# Fitting a minibinder to a bacterial ATP-binding protein

The binder covers a mostly helical surface of its target, a bacterial ATP-binding protein, where exposed leucine, isoleucine and methionine side chains lie among charged ones. The structures are computed, and every effect on binding comes from a calculation rather than an experiment.

Target: MKELTIDATIENIGKVTAFVDEQLEQLNCPLKAQMQIDIAIDELFGNIAHYAYNPETGPATVRVDVLQEPLSVVVTFIDNGIAYDPLAREDPNVALTAQEREIGGLGIYIVKKSMDEISYEYKDGQNILRIKKELLD

Starting 90-residue binder: MEDFEERLDEFFERIMRSAPRAPNMSDEEFWEPFEEALDRIADILEGDDTEDAIDELLDAFERLAEYGGEDARRLLRVLRRFLARFARRR

In silico complex, binder last:
Amino acid sequence: MKELTIDATIENIGKVTAFVDEQLEQLNCPLKAQMQIDIAIDELFGNIAHYAYNPETGPATVRVDVLQEPLSVVVTFIDNGIAYDPLAREDPNVALTAQEREIGGLGIYIVKKSMDEISYEYKDGQNILRIKKELLD
Amino acid sequence: MEDFEERLDEFFERIMRSAPRAPNMSDEEFWEPFEEALDRIADILEGDDTEDAIDELLDAFERLAEYGGEDARRLLRVLRRFLARFARRR
Repeated sequence: MKELTIDATIENIGKVTAFVDEQLEQLNCPLKAQMQIDIAIDELFGNIAHYAYNPETGPATVRVDVLQEPLSVVVTFIDNGIAYDPLAREDPNVALTAQEREIGGLGIYIVKKSMDEISYEYKDGQNILRIKKELLD
Repeated sequence: MEDFEERLDEFFERIMRSAPRAPNMSDEEFWEPFEEALDRIADILEGDDTEDAIDELLDAFERLAEYGGEDARRLLRVLRRFLARFARRR
């Protein structure tokens, strides 16, 4: 398990990606899975940067765990901001106009389809979001 | 590979300038070209960098850009950043 605590800003996404990529590369993570995880980081850390502390800023912790049988990576995003479940955005509202649909949605859709597991909980004043990707294919 | 990186940079500049500002296809329609783009990137970085493979990648990127909206642009930027990082390691 390795952690990075850093201010949740758009400018810091690259540092988070580099932190995670370094660990994935040590595991010989398949390139496709690494790209899928990088996209998930961009979406999920970006959501923290936009929403958790708005209009202020605040820190997020990114944790990487490695599981065996099968070999998998779990990335956990933790913040102390306003309770916000990004997974709840899958509203089945078919009445939305094209204008109303331009905001968000595609990124979280891609993450949900790409990851083997994804979950959210709010506990002890923290938003905790976990993704899991199996590295064997 | 200097030609590939220059082609990629010029290509991304062009498609980012001309991409629709709002999405014009469903998320489900986006998934297939997205998966294809990931497969093509992986192939190229693993050594299959023929002109045909590069052309297929650029075609996939163009289809992703035509989805439109800021989300598609963001995804394309992540993929470009990934390519640039691994090209540098060669």

The binder meets this surface mainly through helices 2 and 4. Each step makes one swap in the working design, the best so far. Swapped residues are always the binder's, and the residues they touch are the target's.

## Phenylalanine 82 to threonine

Q: Phe82, in helix 4, rests against Leu31, Gln34 and Met35. What happens with a small polar threonine?

A: The prediction hardly moves, so the working design stays. Thr82 gives up Leu31 but hydrogen-bonds to Asp38, which may compensate.

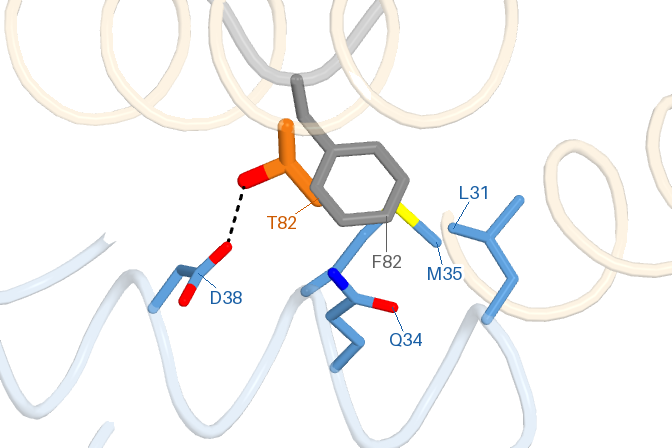
Phenylalanine 82 (gray, old) to threonine (orange, new), with target Leu31, Gln34, Met35 and Asp38 in blue. Only one of the repeated predictions is pictured each time, with dashes for its possible hydrogen bonds; the discussion ignores those that don't recur across predictions.

## Phenylalanine 30 to glutamate

Q: In helix 2, Phe30 lies on Leu106 and Ile110. How does glutamate fare?

A: It comes out behind in the prediction. Glu30 makes no lasting contact, and binder Tyr67 also loses Leu106. A short acidic side chain probably suits this nonpolar patch poorly.

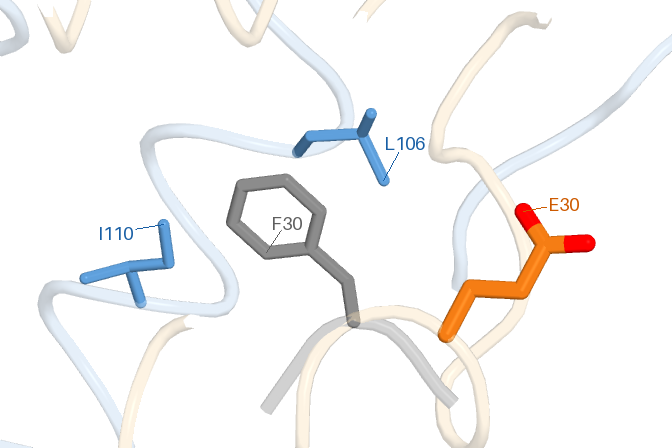
Phenylalanine 30 to glutamate, with target Leu106 and Ile110.

## Leucine 79 to lysine

Q: Leu79, in helix 4, only grazes Met35 and Ile39. What does lysine do here?

A: The variant scores far below the working design. Lys79 finds no stable partner, and binder Leu38 and Leu75 lose contacts. The leucine may support the binder's own helix packing, which a charge would disturb.

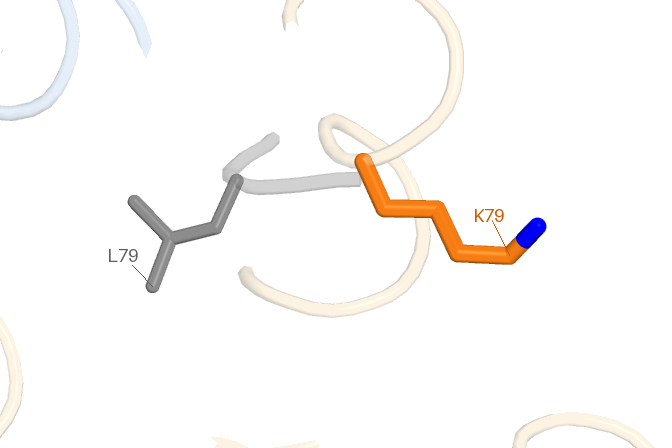
Leucine 79 to lysine, with the old binder overlaid on the new pose and no target residue near enough to draw.

## Leucine 38 to glutamate

Q: Leu38, in helix 2, sits against Lys32, Met35 and Gln36. What if it becomes glutamate?

A: The two come out about level, and leucine stays. Glu38 still touches Lys32 and Met35 and hydrogen-bonds to Gln36. The nearby positive lysine may make an acid tolerable.

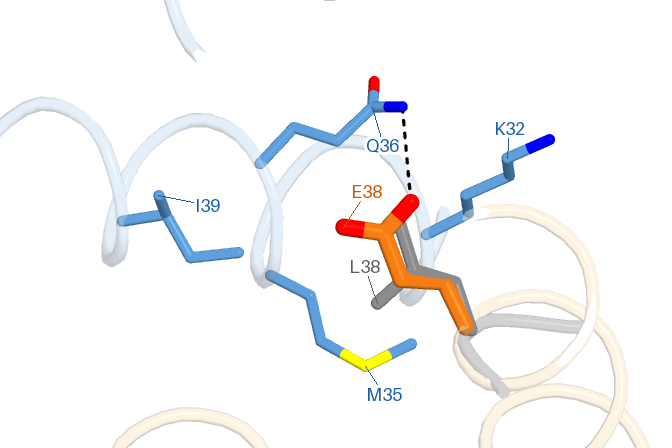
Leucine 38 to glutamate, with target Lys32, Met35, Gln36 and Ile39.

## Leucine 38 to arginine

Q: How does arginine do in place of that leucine, beside Lys32, Met35 and Gln36?

A: It comes out far behind, and the prediction cannot place the binder reliably. With no trustworthy contacts to read, crowding and repulsion from Lys32 are only guesses at the cause.

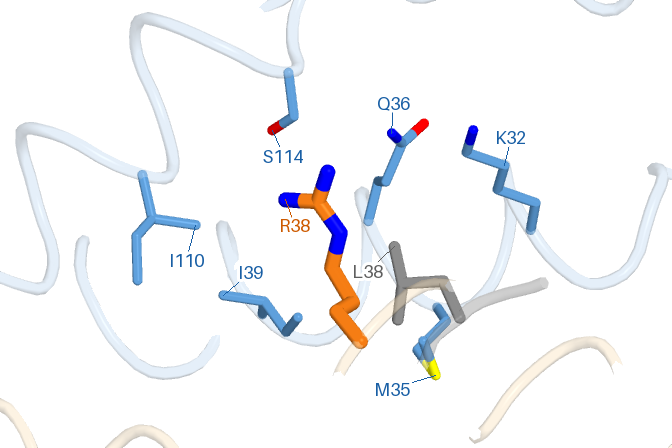
Leucine 38 to arginine, with target residues including Lys32, Met35 and Gln36.

## Arginine 81 to glutamine

Q: Arg81, in helix 4, forms a salt bridge with Asp42. What follows from neutral glutamine?

A: The predicted result is much the same, and arginine remains. Gln81 holds no regular contact. The bridge may be dispensable because binder Arg74 also pairs with Asp42.

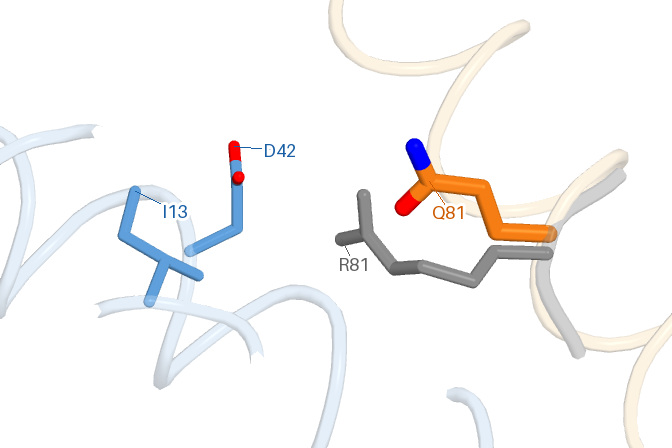
Arginine 81 to glutamine, with target Ile13 and Asp42.

## Glutamate 46 to lysine

Q: Glu46, in helix 2, leans on Leu31. What does reversing its charge do?

A: It scores about even, so the swap is dropped. Lys46 only brushes Leu31, suggesting that neither this contact nor the charge matters much.

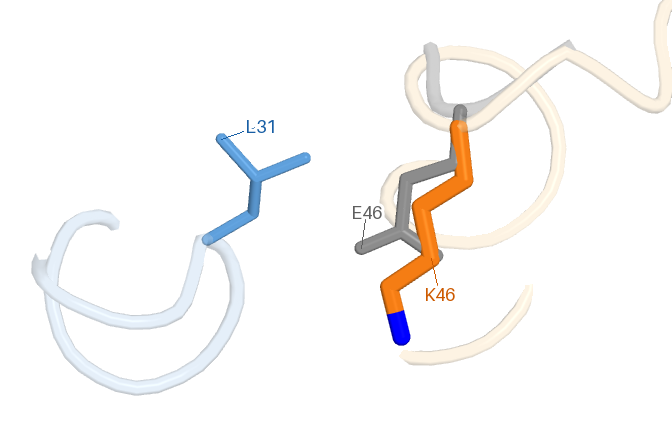
Glutamate 46 to lysine, with target Leu31.

## Leucine 38 to tyrosine

Q: What if aromatic tyrosine takes over Leu38's place against Lys32, Met35 and Gln36?

A: The prediction puts it behind. Tyr38 keeps those partners, but binder Glu35 loses its salt bridge to Lys32, and binder Asp71 its hydrogen bond to the Leu106 backbone. The ring, bulkier than leucine or glutamate, may shift the fit.

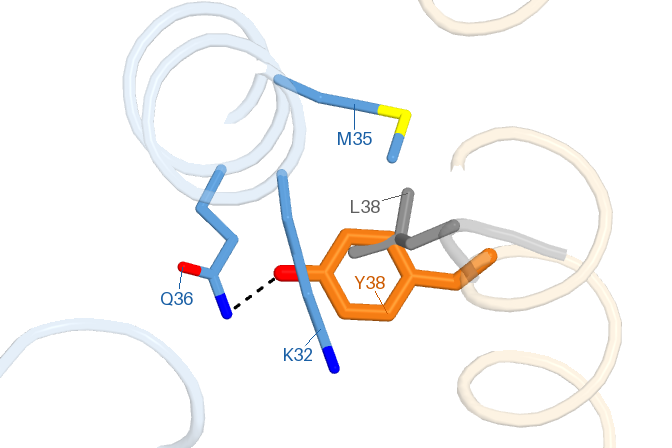
Leucine 38 to tyrosine, with target Lys32, Met35 and Gln36.

## Aspartate 27 to valine

Q: Asp27, early in helix 2, touches Leu106 and Tyr109. How does nonpolar valine compare?

A: It comes out roughly level and is not kept. Val27 retains Tyr109 and trades Leu106 for Pro92, apparently an even exchange.

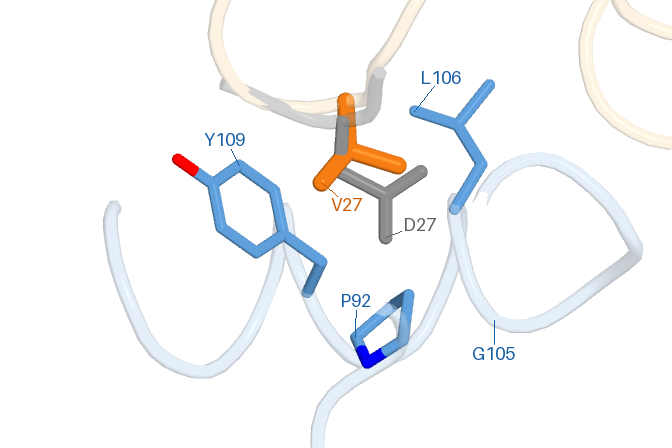
Aspartate 27 to valine, with target Pro92, Gly105, Leu106 and Tyr109.

## Alanine 42 to phenylalanine

Q: Ala42, in helix 2, scarcely reaches Leu31 and Met35. What does a large ring bring?

A: This design scores below the working design. Phe42 presses on Leu31, Lys32 and Met35, but binder Phe30, Trp31 and Phe34 each lose a contact. Added bulk here may tilt the rest of the helix.

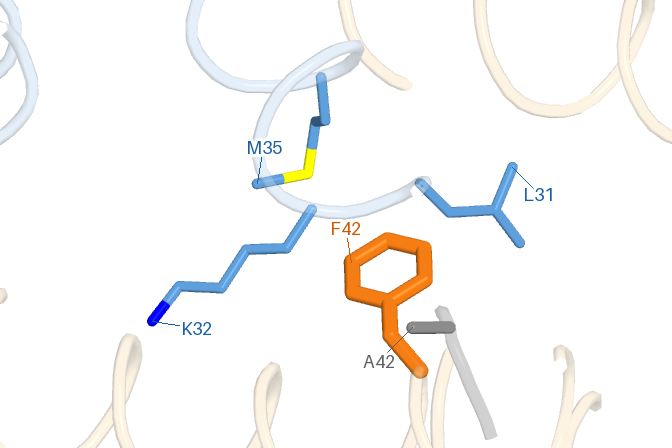
Alanine 42 to phenylalanine, with target Leu31, Lys32 and Met35.

## Phenylalanine 82 to valine

Q: What happens when Phe82, against Leu31, Gln34 and Met35, shrinks to valine?

A: Little changes in the prediction, and phenylalanine stays. Val82 touches only Met35, which binder Phe86 now also reaches. As with threonine, the ring appears optional.

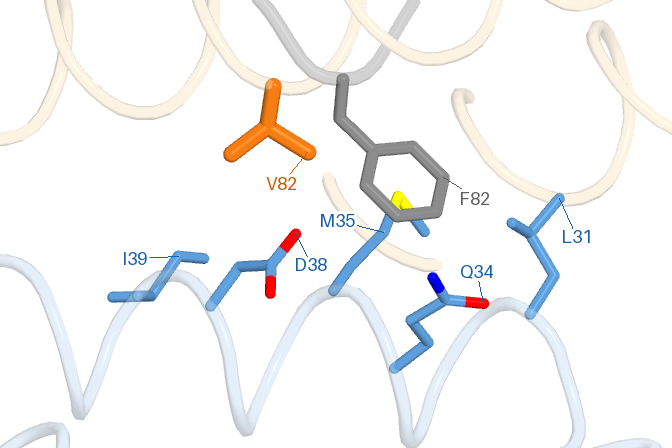
Phenylalanine 82 to valine, with target residues including Leu31, Gln34 and Met35.

## Phenylalanine 30 to lysine

Q: How does lysine fare in Phe30's place on Leu106 and Ile110?

A: It scores about the same and is set aside. Like glutamate, Lys30 has no persistent contact, so lost packing alone cannot explain glutamate's result. Lysine's longer carbon chain or opposite charge may be easier to accommodate.

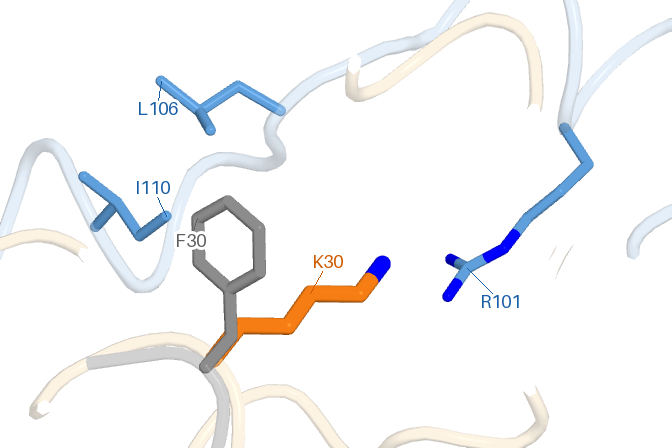
Phenylalanine 30 to lysine, with target Arg101, Leu106 and Ile110.

## Phenylalanine 30 to tryptophan

Q: What if Phe30 offers Leu106 and Ile110 the larger ring of tryptophan?

A: The prediction is essentially a tie, leaving Phe30 in place. Trp30 covers the same residues, so extra ring area seems to add little.

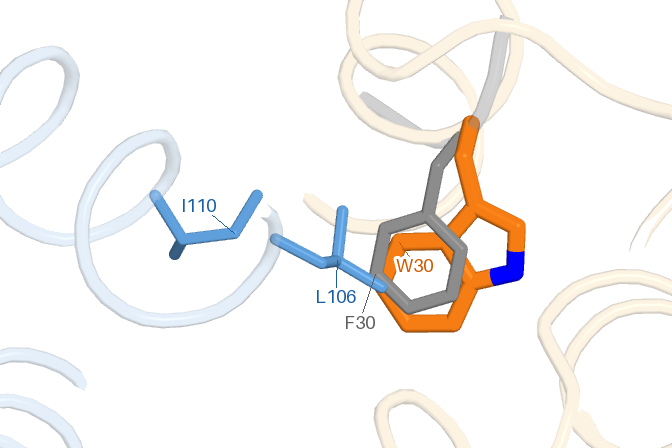
Phenylalanine 30 to tryptophan, with target Leu106 and Ile110.

## Tryptophan 31 to phenylalanine

Q: Trp31, in helix 2, rests on Ile110 and Lys113. How does a smaller ring compare?

A: It comes out ahead in the prediction and joins the working design. Phe31 keeps both partners and adds Tyr109, although binder Leu38 loses Gln36. The compact ring probably settles more neatly against this target helix.

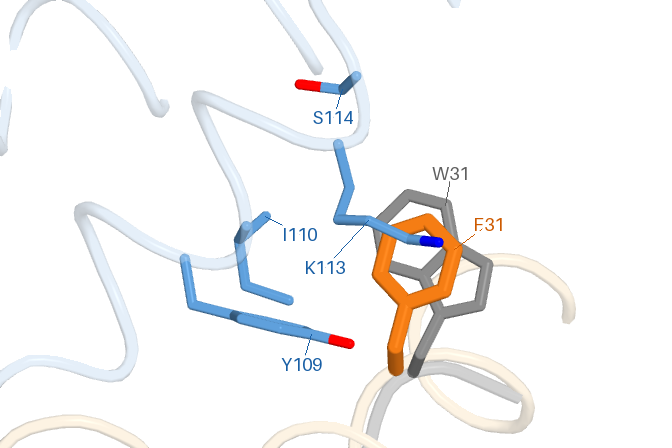
Tryptophan 31 to phenylalanine, with target Tyr109, Ile110, Lys113 and Ser114.

## Aspartate 27 to tyrosine

Q: With Phe31 in place, what does tyrosine do for Asp27, which touches Leu106 and Tyr109?

A: It scores level with the working design, which keeps aspartate. Tyr27 adds Pro92, Gly105 and a hydrogen bond to the Leu106 backbone. The contacts do not explain why this brings no gain.

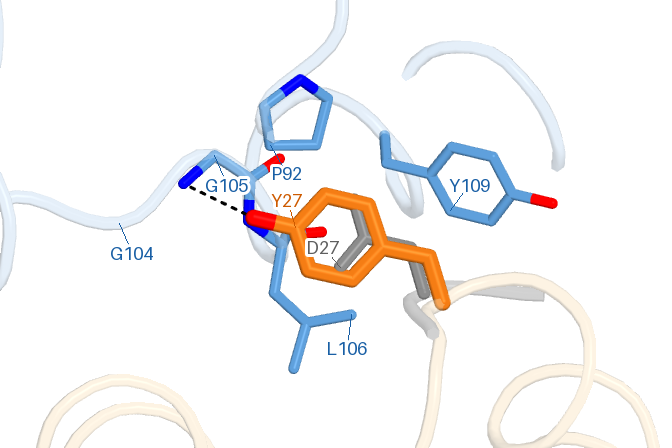
Aspartate 27 to tyrosine, with target Pro92, Gly104, Gly105, Leu106 and Tyr109.

## Glutamate 35 to phenylalanine

Q: Glu35, in helix 2, makes a salt bridge with Lys32. What results from phenylalanine?

A: The variant comes out behind in the prediction. Phe35 merely skims Lys32 and Gln36, so a charge pair is probably lost with little packing in return.

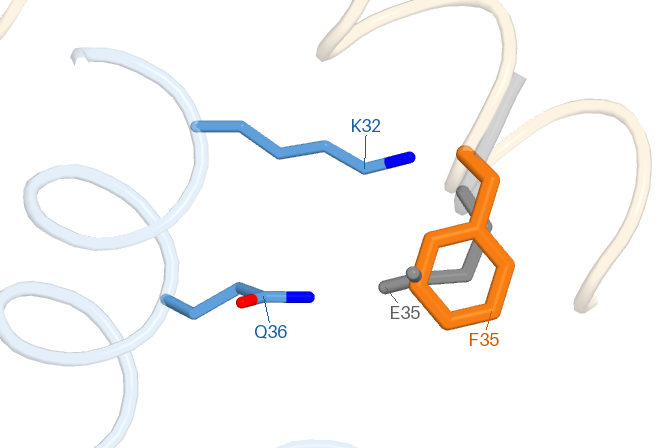
Glutamate 35 to phenylalanine, with target Lys32 and Gln36.

## Proline 23 to valine

Q: Pro23, in the loop before helix 2, lies against Glu102 in the working design. How does valine do?

A: It scores below proline. Val23 leaves Glu102 and hardly touches Arg101. Proline's rigid ring may hold the loop in a shape that meets the target.

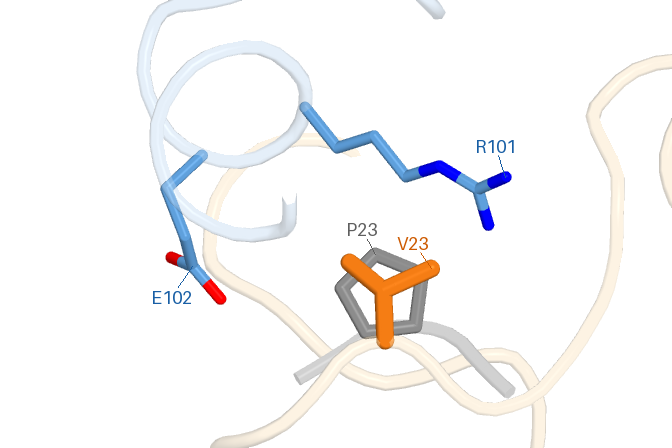
Proline 23 to valine, with target Arg101 and Glu102.

## Arginine 74 to phenylalanine

Q: Arg74, in helix 4, initially bridged to Asp42 and Glu43 but only grazes them in the current model. What does phenylalanine change?

A: The prediction places it behind. Phe74 finds no consistent partner, and binder Leu75 and Val78 lose contacts. Even a loosely held positive charge probably suits these acids better than a nonpolar ring.

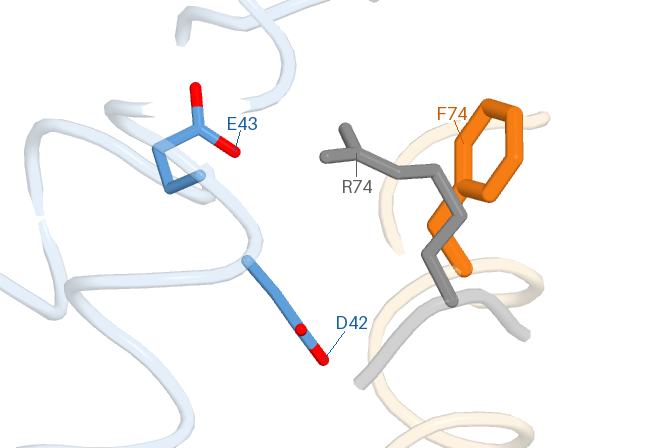
Arginine 74 to phenylalanine, with target Asp42 and Glu43.

## Phenylalanine 30 to methionine

Q: Now next to binder Phe31, Phe30 still lies on Leu106 and Ile110. How does flexible methionine fare?

A: It scores above the working design and is kept. Met30 touches only Leu106, while binder Asp27 gains Arg101 and binder Leu75 gains Gly107. A pliable, uncharged chain may let its neighbors settle closer, though it is tested only alongside Phe31.

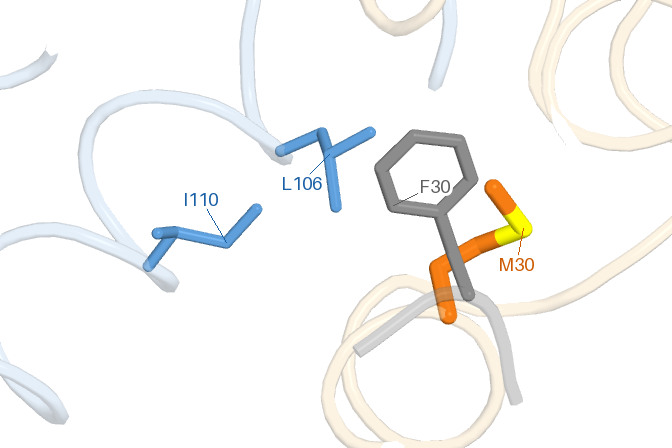
Phenylalanine 30 to methionine, with target Leu106 and Ile110.

## The resulting design

The best design carries tryptophan 31 to phenylalanine and phenylalanine 30 to methionine. It comes out far ahead of the start in the prediction, with a confidently modelled interface.

Final binder: MEDFEERLDEFFERIMRSAPRAPNMSDEEMFEPFEEALDRIADILEGDDTEDAIDELLDAFERLAEYGGEDARRLLRVLRRFLARFARRR

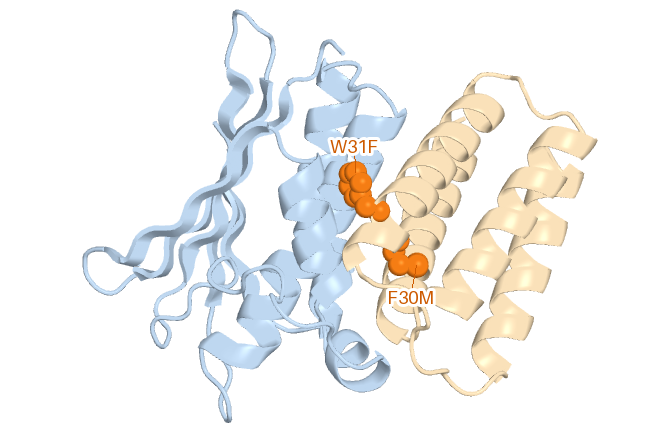
The final complex, with the target pale blue, the binder pale orange and the changed side chains as orange spheres.

## What this target wants from a binder

The predictions favor moderately sized nonpolar side chains on the target's Leu106, Tyr109 and Ile110, with methionine at binder position 30 and phenylalanine at 31. Binder Phe34 and Leu75, never swapped, complete this cover. Facing the target's Leu31, Lys32 and Met35, they favor leucine or glutamate at 38 and alanine over phenylalanine at 42.

Around this packing, they favor complementary charges: binder Glu35 opposite the target's Lys32, and binder Arg74 opposite its Asp42 and Glu43. Binder Asp39, Arg85 and Arg89 add modelled salt bridges whose value is untested. Binder Pro23 and Leu79 are worth keeping, perhaps for the shape they support, while positions 27, 46, 81 and 82 tolerate the swaps tried.

The predictions argue most strongly against arginine at binder position 38 and lysine at 79. They also disfavor glutamate at 30, valine at 23, and the aromatic rings tried at 35, 38, 42 and 74, even where a ring adds contacts of its own.